The target is a putative metal-dependent enzyme of the double-stranded beta helix superfamily, from the Rhizobium/Agrobacterium group. Its site combines strands with neighbouring loops, and the binder is a nanobody. All structures and binding effects described here are inferred by computation, not measured.

Target sequence: MLLSSSAYQDVKMNEVLGELANRSSFLVREYLRSTRETLELMLAKPELLKGIPLRSEPGTYSRNLLLGEGDMSVWAMTWASGAKTSIHDHHCSCCFGVLQGSLTEIRYHSLEGNKVVERERVARNAGFIDCLLPSGPNIHMMANESSEDVISIHIYGYDHMLHKTSVRQEYEVVAG

Starting nanobody: EVQLVESGGGLVQAGGSLRLSCVASGIDIEGDLMAWYRQPPGNERDWVATIEGSSTNYADSVKGRFTVSRDNAKNTLYLQMNSLEPEDTATYYCWDNWYNIWGQGTLVTVSS

Predicted complex (target, then binder):
Amino acid sequence: MLLSSSAYQDVKMNEVLGELANRSSFLVREYLRSTRETLELMLAKPELLKGIPLRSEPGTYSRNLLLGEGDMSVWAMTWASGAKTSIHDHHCSCCFGVLQGSLTEIRYHSLEGNKVVERERVARNAGFIDCLLPSGPNIHMMANESSEDVISIHIYGYDHMLHKTSVRQEYEVVAG
Amino acid sequence: EVQLVESGGGLVQAGGSLRLSCVASGIDIEGDLMAWYRQPPGNERDWVATIEGSSTNYADSVKGRFTVSRDNAKNTLYLQMNSLEPEDTATYYCWDNWYNIWGQGTLVTVSS
Repeated sequence: MLLSSSAYQDVKMNEVLGELANRSSFLVREYLRSTRETLELMLAKPELLKGIPLRSEPGTYSRNLLLGEGDMSVWAMTWASGAKTSIHDHHCSCCFGVLQGSLTEIRYHSLEGNKVVERERVARNAGFIDCLLPSGPNIHMMANESSEDVISIHIYGYDHMLHKTSVRQEYEVVAG
Repeated sequence: EVQLVESGGGLVQAGGSLRLSCVASGIDIEGDLMAWYRQPPGNERDWVATIEGSSTNYADSVKGRFTVSRDNAKNTLYLQMNSLEPEDTATYYCWDNWYNIWGQGTLVTVSS
């Protein structure tokens, strides 16, 4: 739709940008709500994964693509006992839910460069759901510190045809 | 063609050292989640070590003796094995998680 010249009269910069801010905040919240609701459903109905082959290898975690749709990808992760990720943050939104077992999430506070310090260590049990935005604090490591296999579902805001992973940067913990 | 090729296996006396190489072609392994596995004669495949980016993890049986590393410029994954024991005798396999590709294996025999 083309705007007439009269539509620009009395328009101020703070009003234009304020409207953008309001619409953008609403759309982001709706996206996160949709992803959270999807995770809630999948965690409540584990039979939805029946018949879908999930790769699993001892000592490590495995990523299994469930859906690739534009700038969104959905993955099932299997975590053998002792599996862990790097310490990393994300270039995209990351929502996840724990379907089976317990993952340890370790969260970090950034220092200068690629250095971090541990801030929090918590068990994320089956049923747990959380979402992170790239602009928020989101440096973490995930690990299966239990003796049982863990399954989690992840919804990322990236195109799996264009990016290998959601990882933006890896970090090193400073010795205490 | 896409493949991982292991080399560096052989016969070594207990207490000795070997370095295994896994050269990738047709794919770029930089940053990938990769691992070494081994299959002792007549037994199941066992996990040895994992690397993702610069982060590493090891099976308890090899911790302190084995080191996994990666040279991105050579597109090669390494396993440095020190203080070898007869129980380390196995065919060693390289794996890239992202591409789900396994090498053909390289045999390591540790004599007493």

On the target, Y61, S62, R63 and E170 lie in strands, while R55, E57 to T60, K84 to S86, K164 and T165 lie in loops. Numbering is sequential along each chain and follows no antibody scheme. Each candidate edits the parent sequence, the best nanobody so far, and is compared with it.

The first candidate combines E52Y and S54R in CDR2 with W98F in CDR3, and predicted affinity falls sharply. In the parent, E52 hydrogen-bonds to and rests against the target's Y61, the backbone of S54 bonds to the target's E170, and W98 lies against the target's W75 and K164. The candidate cannot be placed reliably, so its contacts cannot show which edit is responsible.

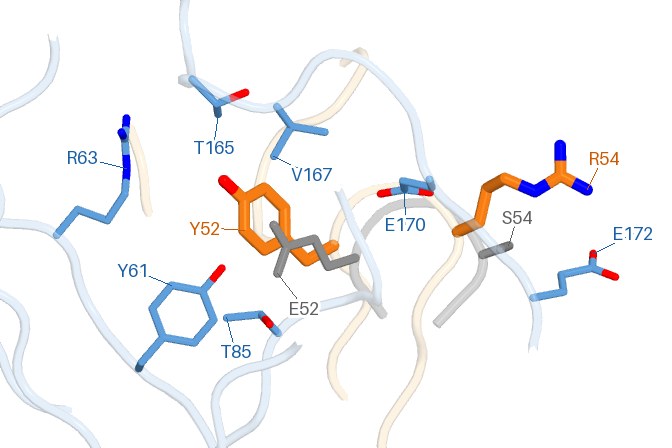
E52Y and S54R near the target's Y61, R63 and E170, with old side chains gray, new ones orange and target residues blue. These views use one predicted model apiece and draw its polar contacts as dashes; some don't hold up in repeat predictions, and the text doesn't count them.

Pairing E52Y with S55I, also in CDR2, is predicted to impair binding severely. The small S55 had touched the target's S86. Both replacements are bulkier and might crowd this polar patch, but no dependable complex emerges to check that.

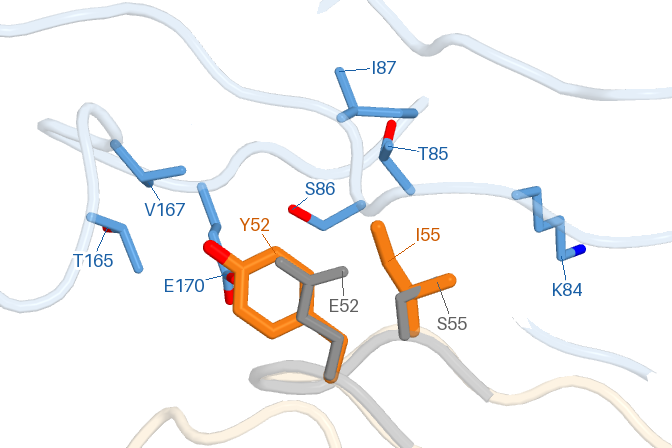
E52Y and S55I laid onto the earlier pose, near the target's K84, T85, S86 and E170.

With E52L and the CDR3 edit W95M, the nanobody is far less likely to bind, by the model. Leucine cannot make the side-chain hydrogen bond to the target's Y61, and methionine lacks the broad ring that lay against the target's E57 and T60. The pose is again uncertain. Every candidate so far replaces E52, which suggests that it matters, though it never changes alone.

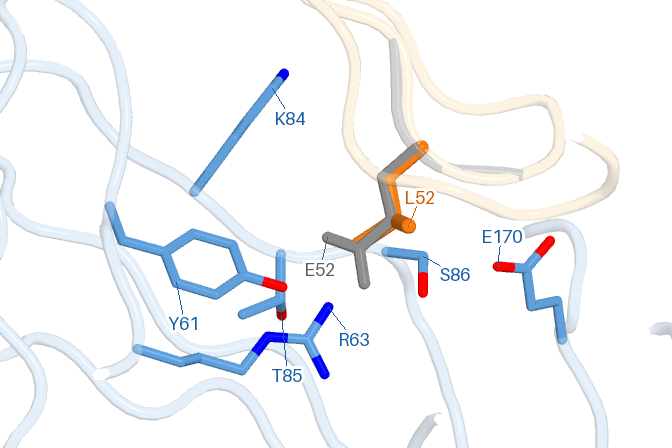
E52L laid onto the earlier pose, near the target's Y61, T85 and S86.

L33N in CDR1 together with N100D in CDR3 brings a predicted gain. N100 had hydrogen-bonded to the target's R55, and the negatively charged aspartate now forms a salt bridge with it. L33 had rested on the target's Y61, which N33 only grazes. Meanwhile, the binder's E52 gains a hydrogen bond to the target's S86, and W98 shifts from the target's W75 to Y61 and R63. The charge pair is a plausible cause, although either edit could contribute. Both enter the parent sequence.

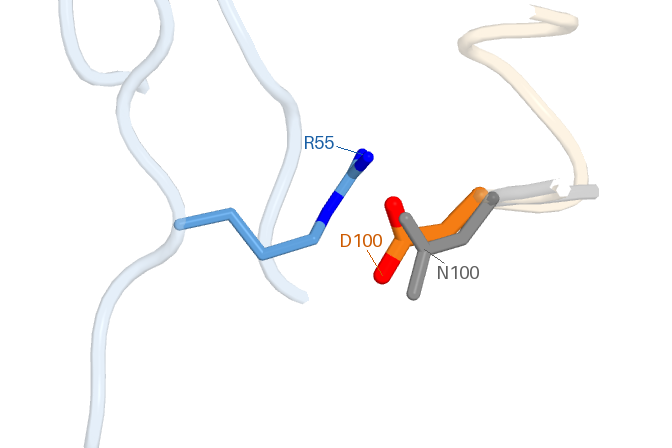
N100D beside the target's R55.

Next come D28T and G31D in CDR1 with N57W in CDR2, and predicted affinity rises. N57 had leaned on the target's K84, whereas the larger tryptophan spreads across K84, T85 and S86. T28 keeps the hydrogen bond to the target's K164, which is made through the binder's backbone, and position 31 has no lasting contact before or after. The wider coverage by W57 is the likeliest explanation, but it is not tested alone. All three edits are carried forward.

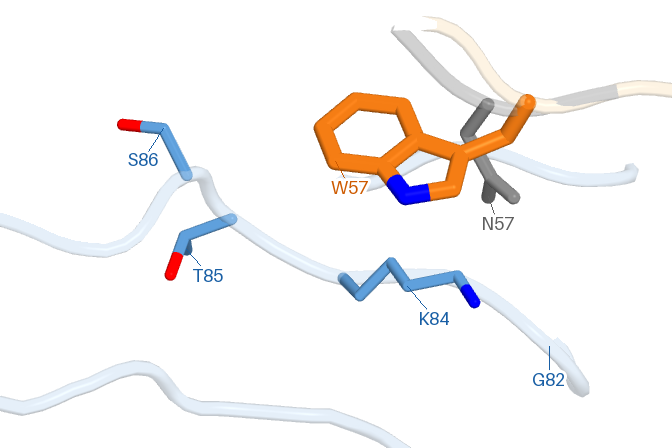
N57W beside the target's G82, K84, T85 and S86.

Y99F, in CDR3, is predicted to be neutral. Either ring lies against the target's K164, so the tyrosine hydroxyl seems to add little. The parent sequence keeps Y99.

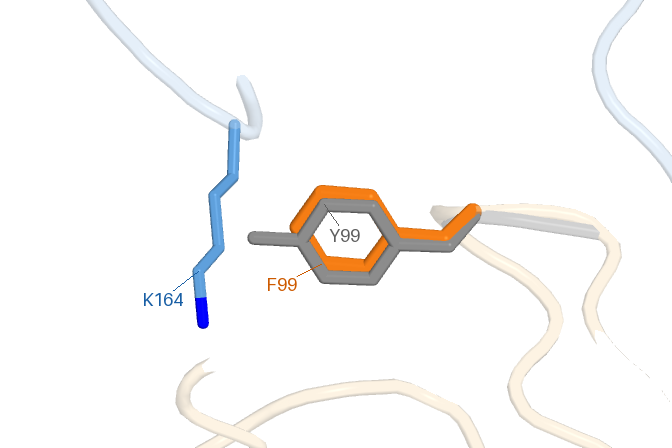
Y99F beside the target's K164.

Combining T50L in CDR2 with N97Q in CDR3 gives a large predicted loss. In the parent, T50 only brushes the target's T60, while N97 hydrogen-bonds to the backbone of the target's Y61. Glutamine keeps the amide but may overreach, and leucine may not fit. Without a trustworthy pose, neither idea can be checked.

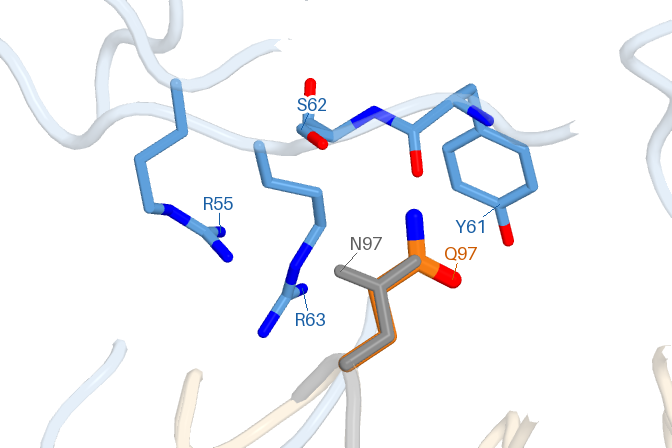
N97Q laid onto the earlier pose, near the target's R55, Y61, S62 and R63.

The combination of D32N in CDR1 with N97S and W98S is predicted to be strongly deleterious. It removes the charge that pairs with the target's K164, shortens the side chain that reaches the backbone of the target's Y61, and deletes the ring lying against the target's Y61 and R63. The new contacts are unknown because the model cannot settle on a placement, and any of these edits could be costly.

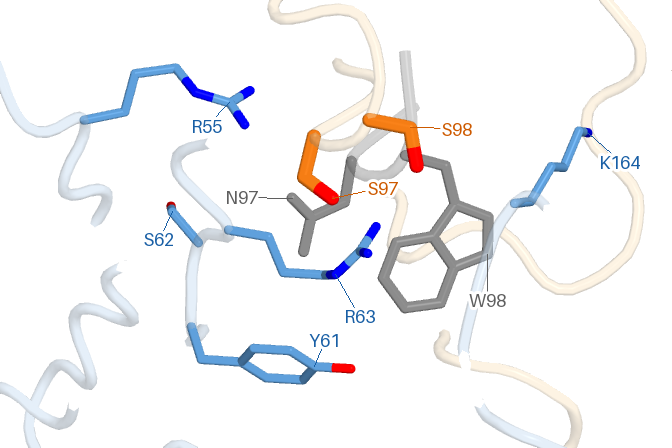
W98S and N97S near the target's R55, Y61, S62, R63 and K164.

Y99E is predicted to improve binding. Like tyrosine, glutamate lies along the target's K164, but it also forms a salt bridge, joining the binder's D32 at that lysine. Since phenylalanine made no real difference, the benefit probably comes from the negative charge. E99 joins the parent sequence.

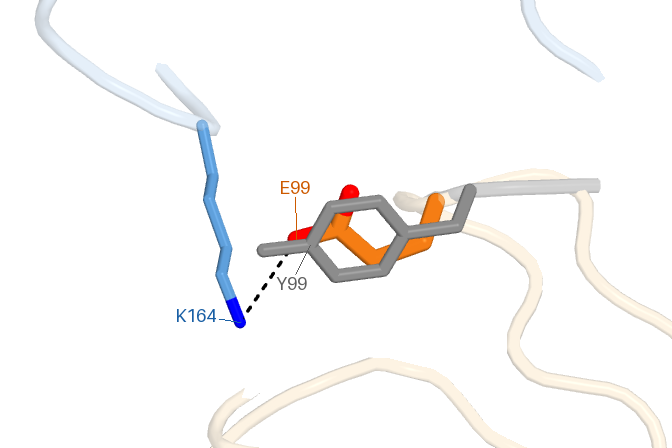
Y99E beside the target's K164.

With D32R, predicted affinity falls. Aspartate had nestled against the target's K164 in a salt bridge, while arginine, positive like the lysine, hardly reaches it. The binder's T28 also loses its bond to that lysine, and N33 and W98 lose contacts with the target's Y61. Reversing the charge appears to loosen the surrounding interface too, so the edit is dropped.

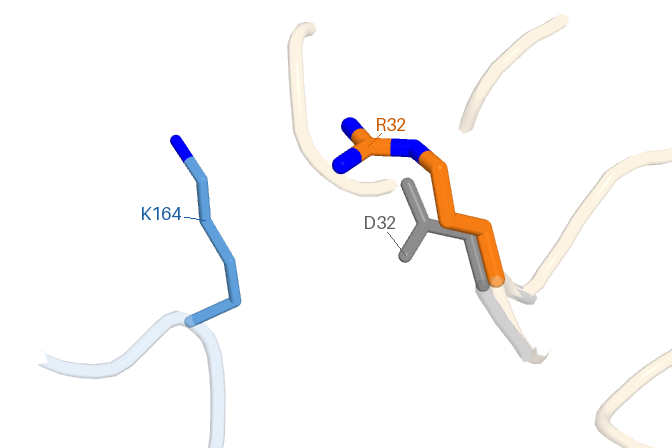
D32R beside the target's K164.

D32P is predicted to impair binding greatly. Proline makes no sustained contact with the target, and the salt bridge from the binder's E99 to the target's K164 disappears along with that of D32. Besides lacking the charge, proline restricts the backbone and may distort CDR1, which could explain why it fares worse than arginine.

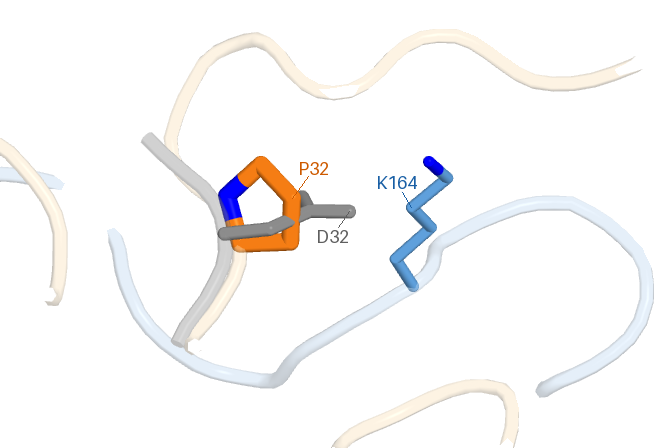
D32P near the target's K164.

D100I leaves the nanobody less likely to bind, by the model. Isoleucine still touches the target's R55 but cannot form the salt bridge. No other contact changes, so this is good evidence that the position benefits from charge as well as packing. D100 stays.

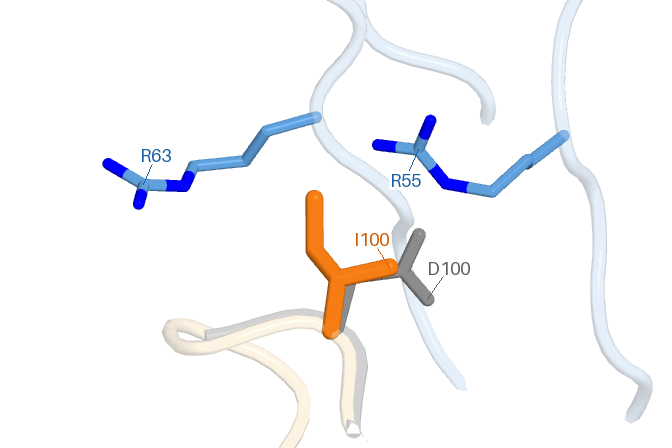
D100I near the target's R55 and R63.

For W98D, the result is a predicted loss. In the current parent, W98 hydrogen-bonds to the target's Y61 and lies against R63 and T165. Aspartate keeps the bond from its backbone to the target's R63 and touches K164 and T165, but it gives up the Y61 bond and the packing on R63. It forms no salt bridge despite the positive neighbours, so the large ring seems more useful here than another acid.

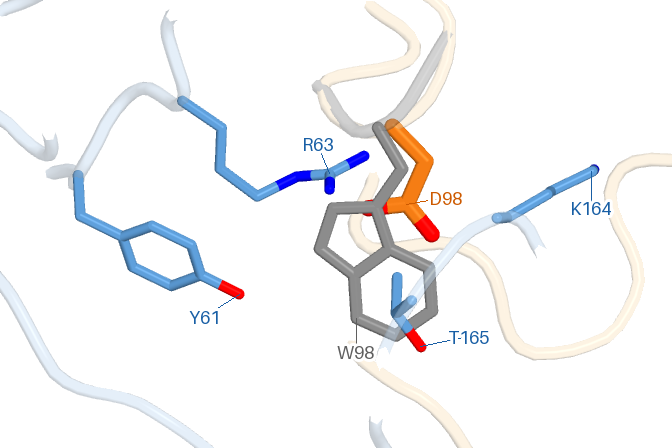
W98D among the target's Y61, R63, K164 and T165.

W57N and D100N together restore two starting residues and are predicted to be deleterious. N57 touches the target's K84 and bonds to the backbone of G82, but no longer covers T85 and S86. N100 trades the salt bridge with the target's R55 for a hydrogen bond. The result fits the earlier gains at these positions, without showing how much each contributes.

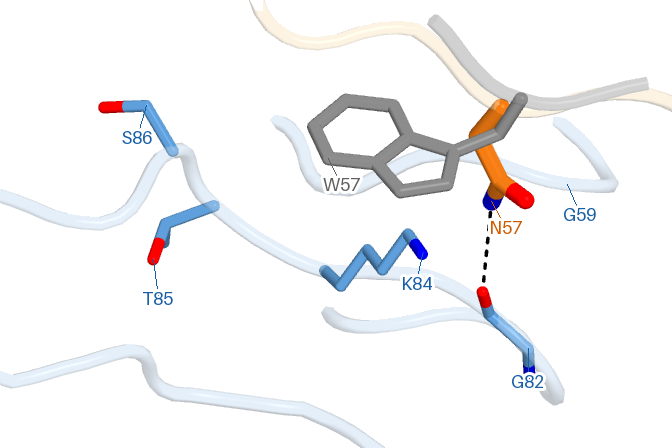
W57N beside the target's G59, G82, K84, T85 and S86.

When N33L accompanies W57N and D100N, predicted affinity falls steeply below that of the parent. The broad tryptophan contact and the salt bridge to the target's R55 are again absent. L33 rests on the target's Y61, as N33 does in the parent, but the binder's E52 loses its hold on the target's T85 and S86. Only N33L separates this candidate from the previous one, so asparagine appears preferable in this background, perhaps because it helps position E52.

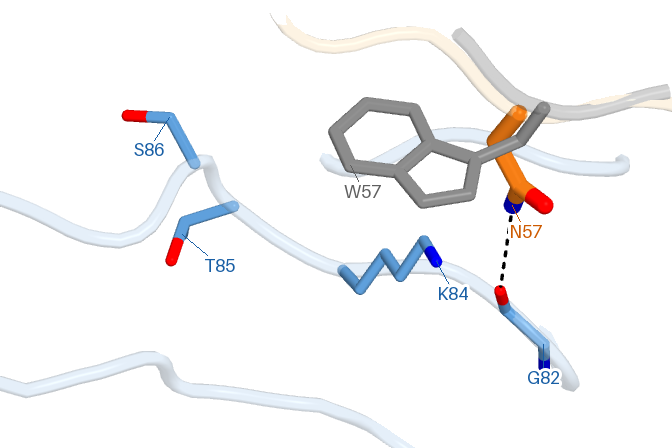
W57N beside the target's G82, K84, T85 and S86.

The best design overall is the Y99E candidate, which carries D28T, G31D, L33N, N57W, Y99E and N100D. Its interface is modelled with confidence, and it is predicted to bind far better than the starting nanobody.

Final nanobody: EVQLVESGGGLVQAGGSLRLSCVASGITIEDDNMAWYRQPPGNERDWVATIEGSSTWYADSVKGRFTVSRDNAKNTLYLQMNSLEPEDTATYYCWDNWEDIWGQGTLVTVSS

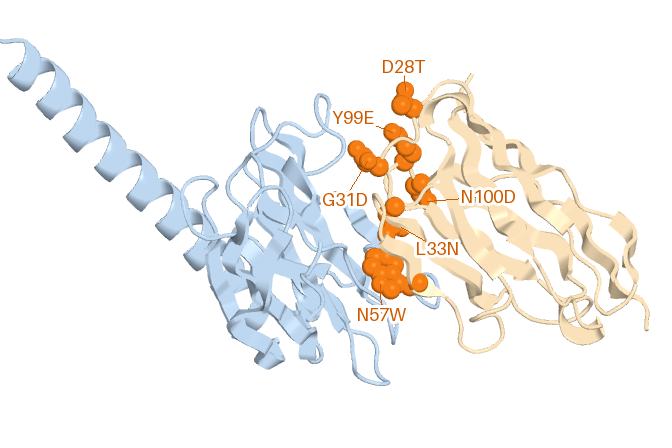
The whole final complex, with the target pale blue, the binder pale orange and side chains that differ from the start as orange spheres.

The predictions favor a binder that meets the target's positive loop residues with acids: D32 and E99 against K164, and D100 against R55. They favor tryptophan at binder position 98, against the target's Y61, R63 and T165, and probably at position 57, across the target's K84 to S86.

Around the target's Y61, the predictions favor the binder's polar N33, E52 and N97, although E52 and N97 are changed only in combinations. The binder's W95 and the framework residues Y37, W47 and W102 cover the target's loop from E57 to T60 in the model, but their individual worth is untested.

The changes to avoid, by these predictions, are arginine or proline at binder position 32, an uncharged side chain at 100, and shrinking W98. An acid appears to help where it actually reaches a positive partner, and simply placing one nearby is not enough.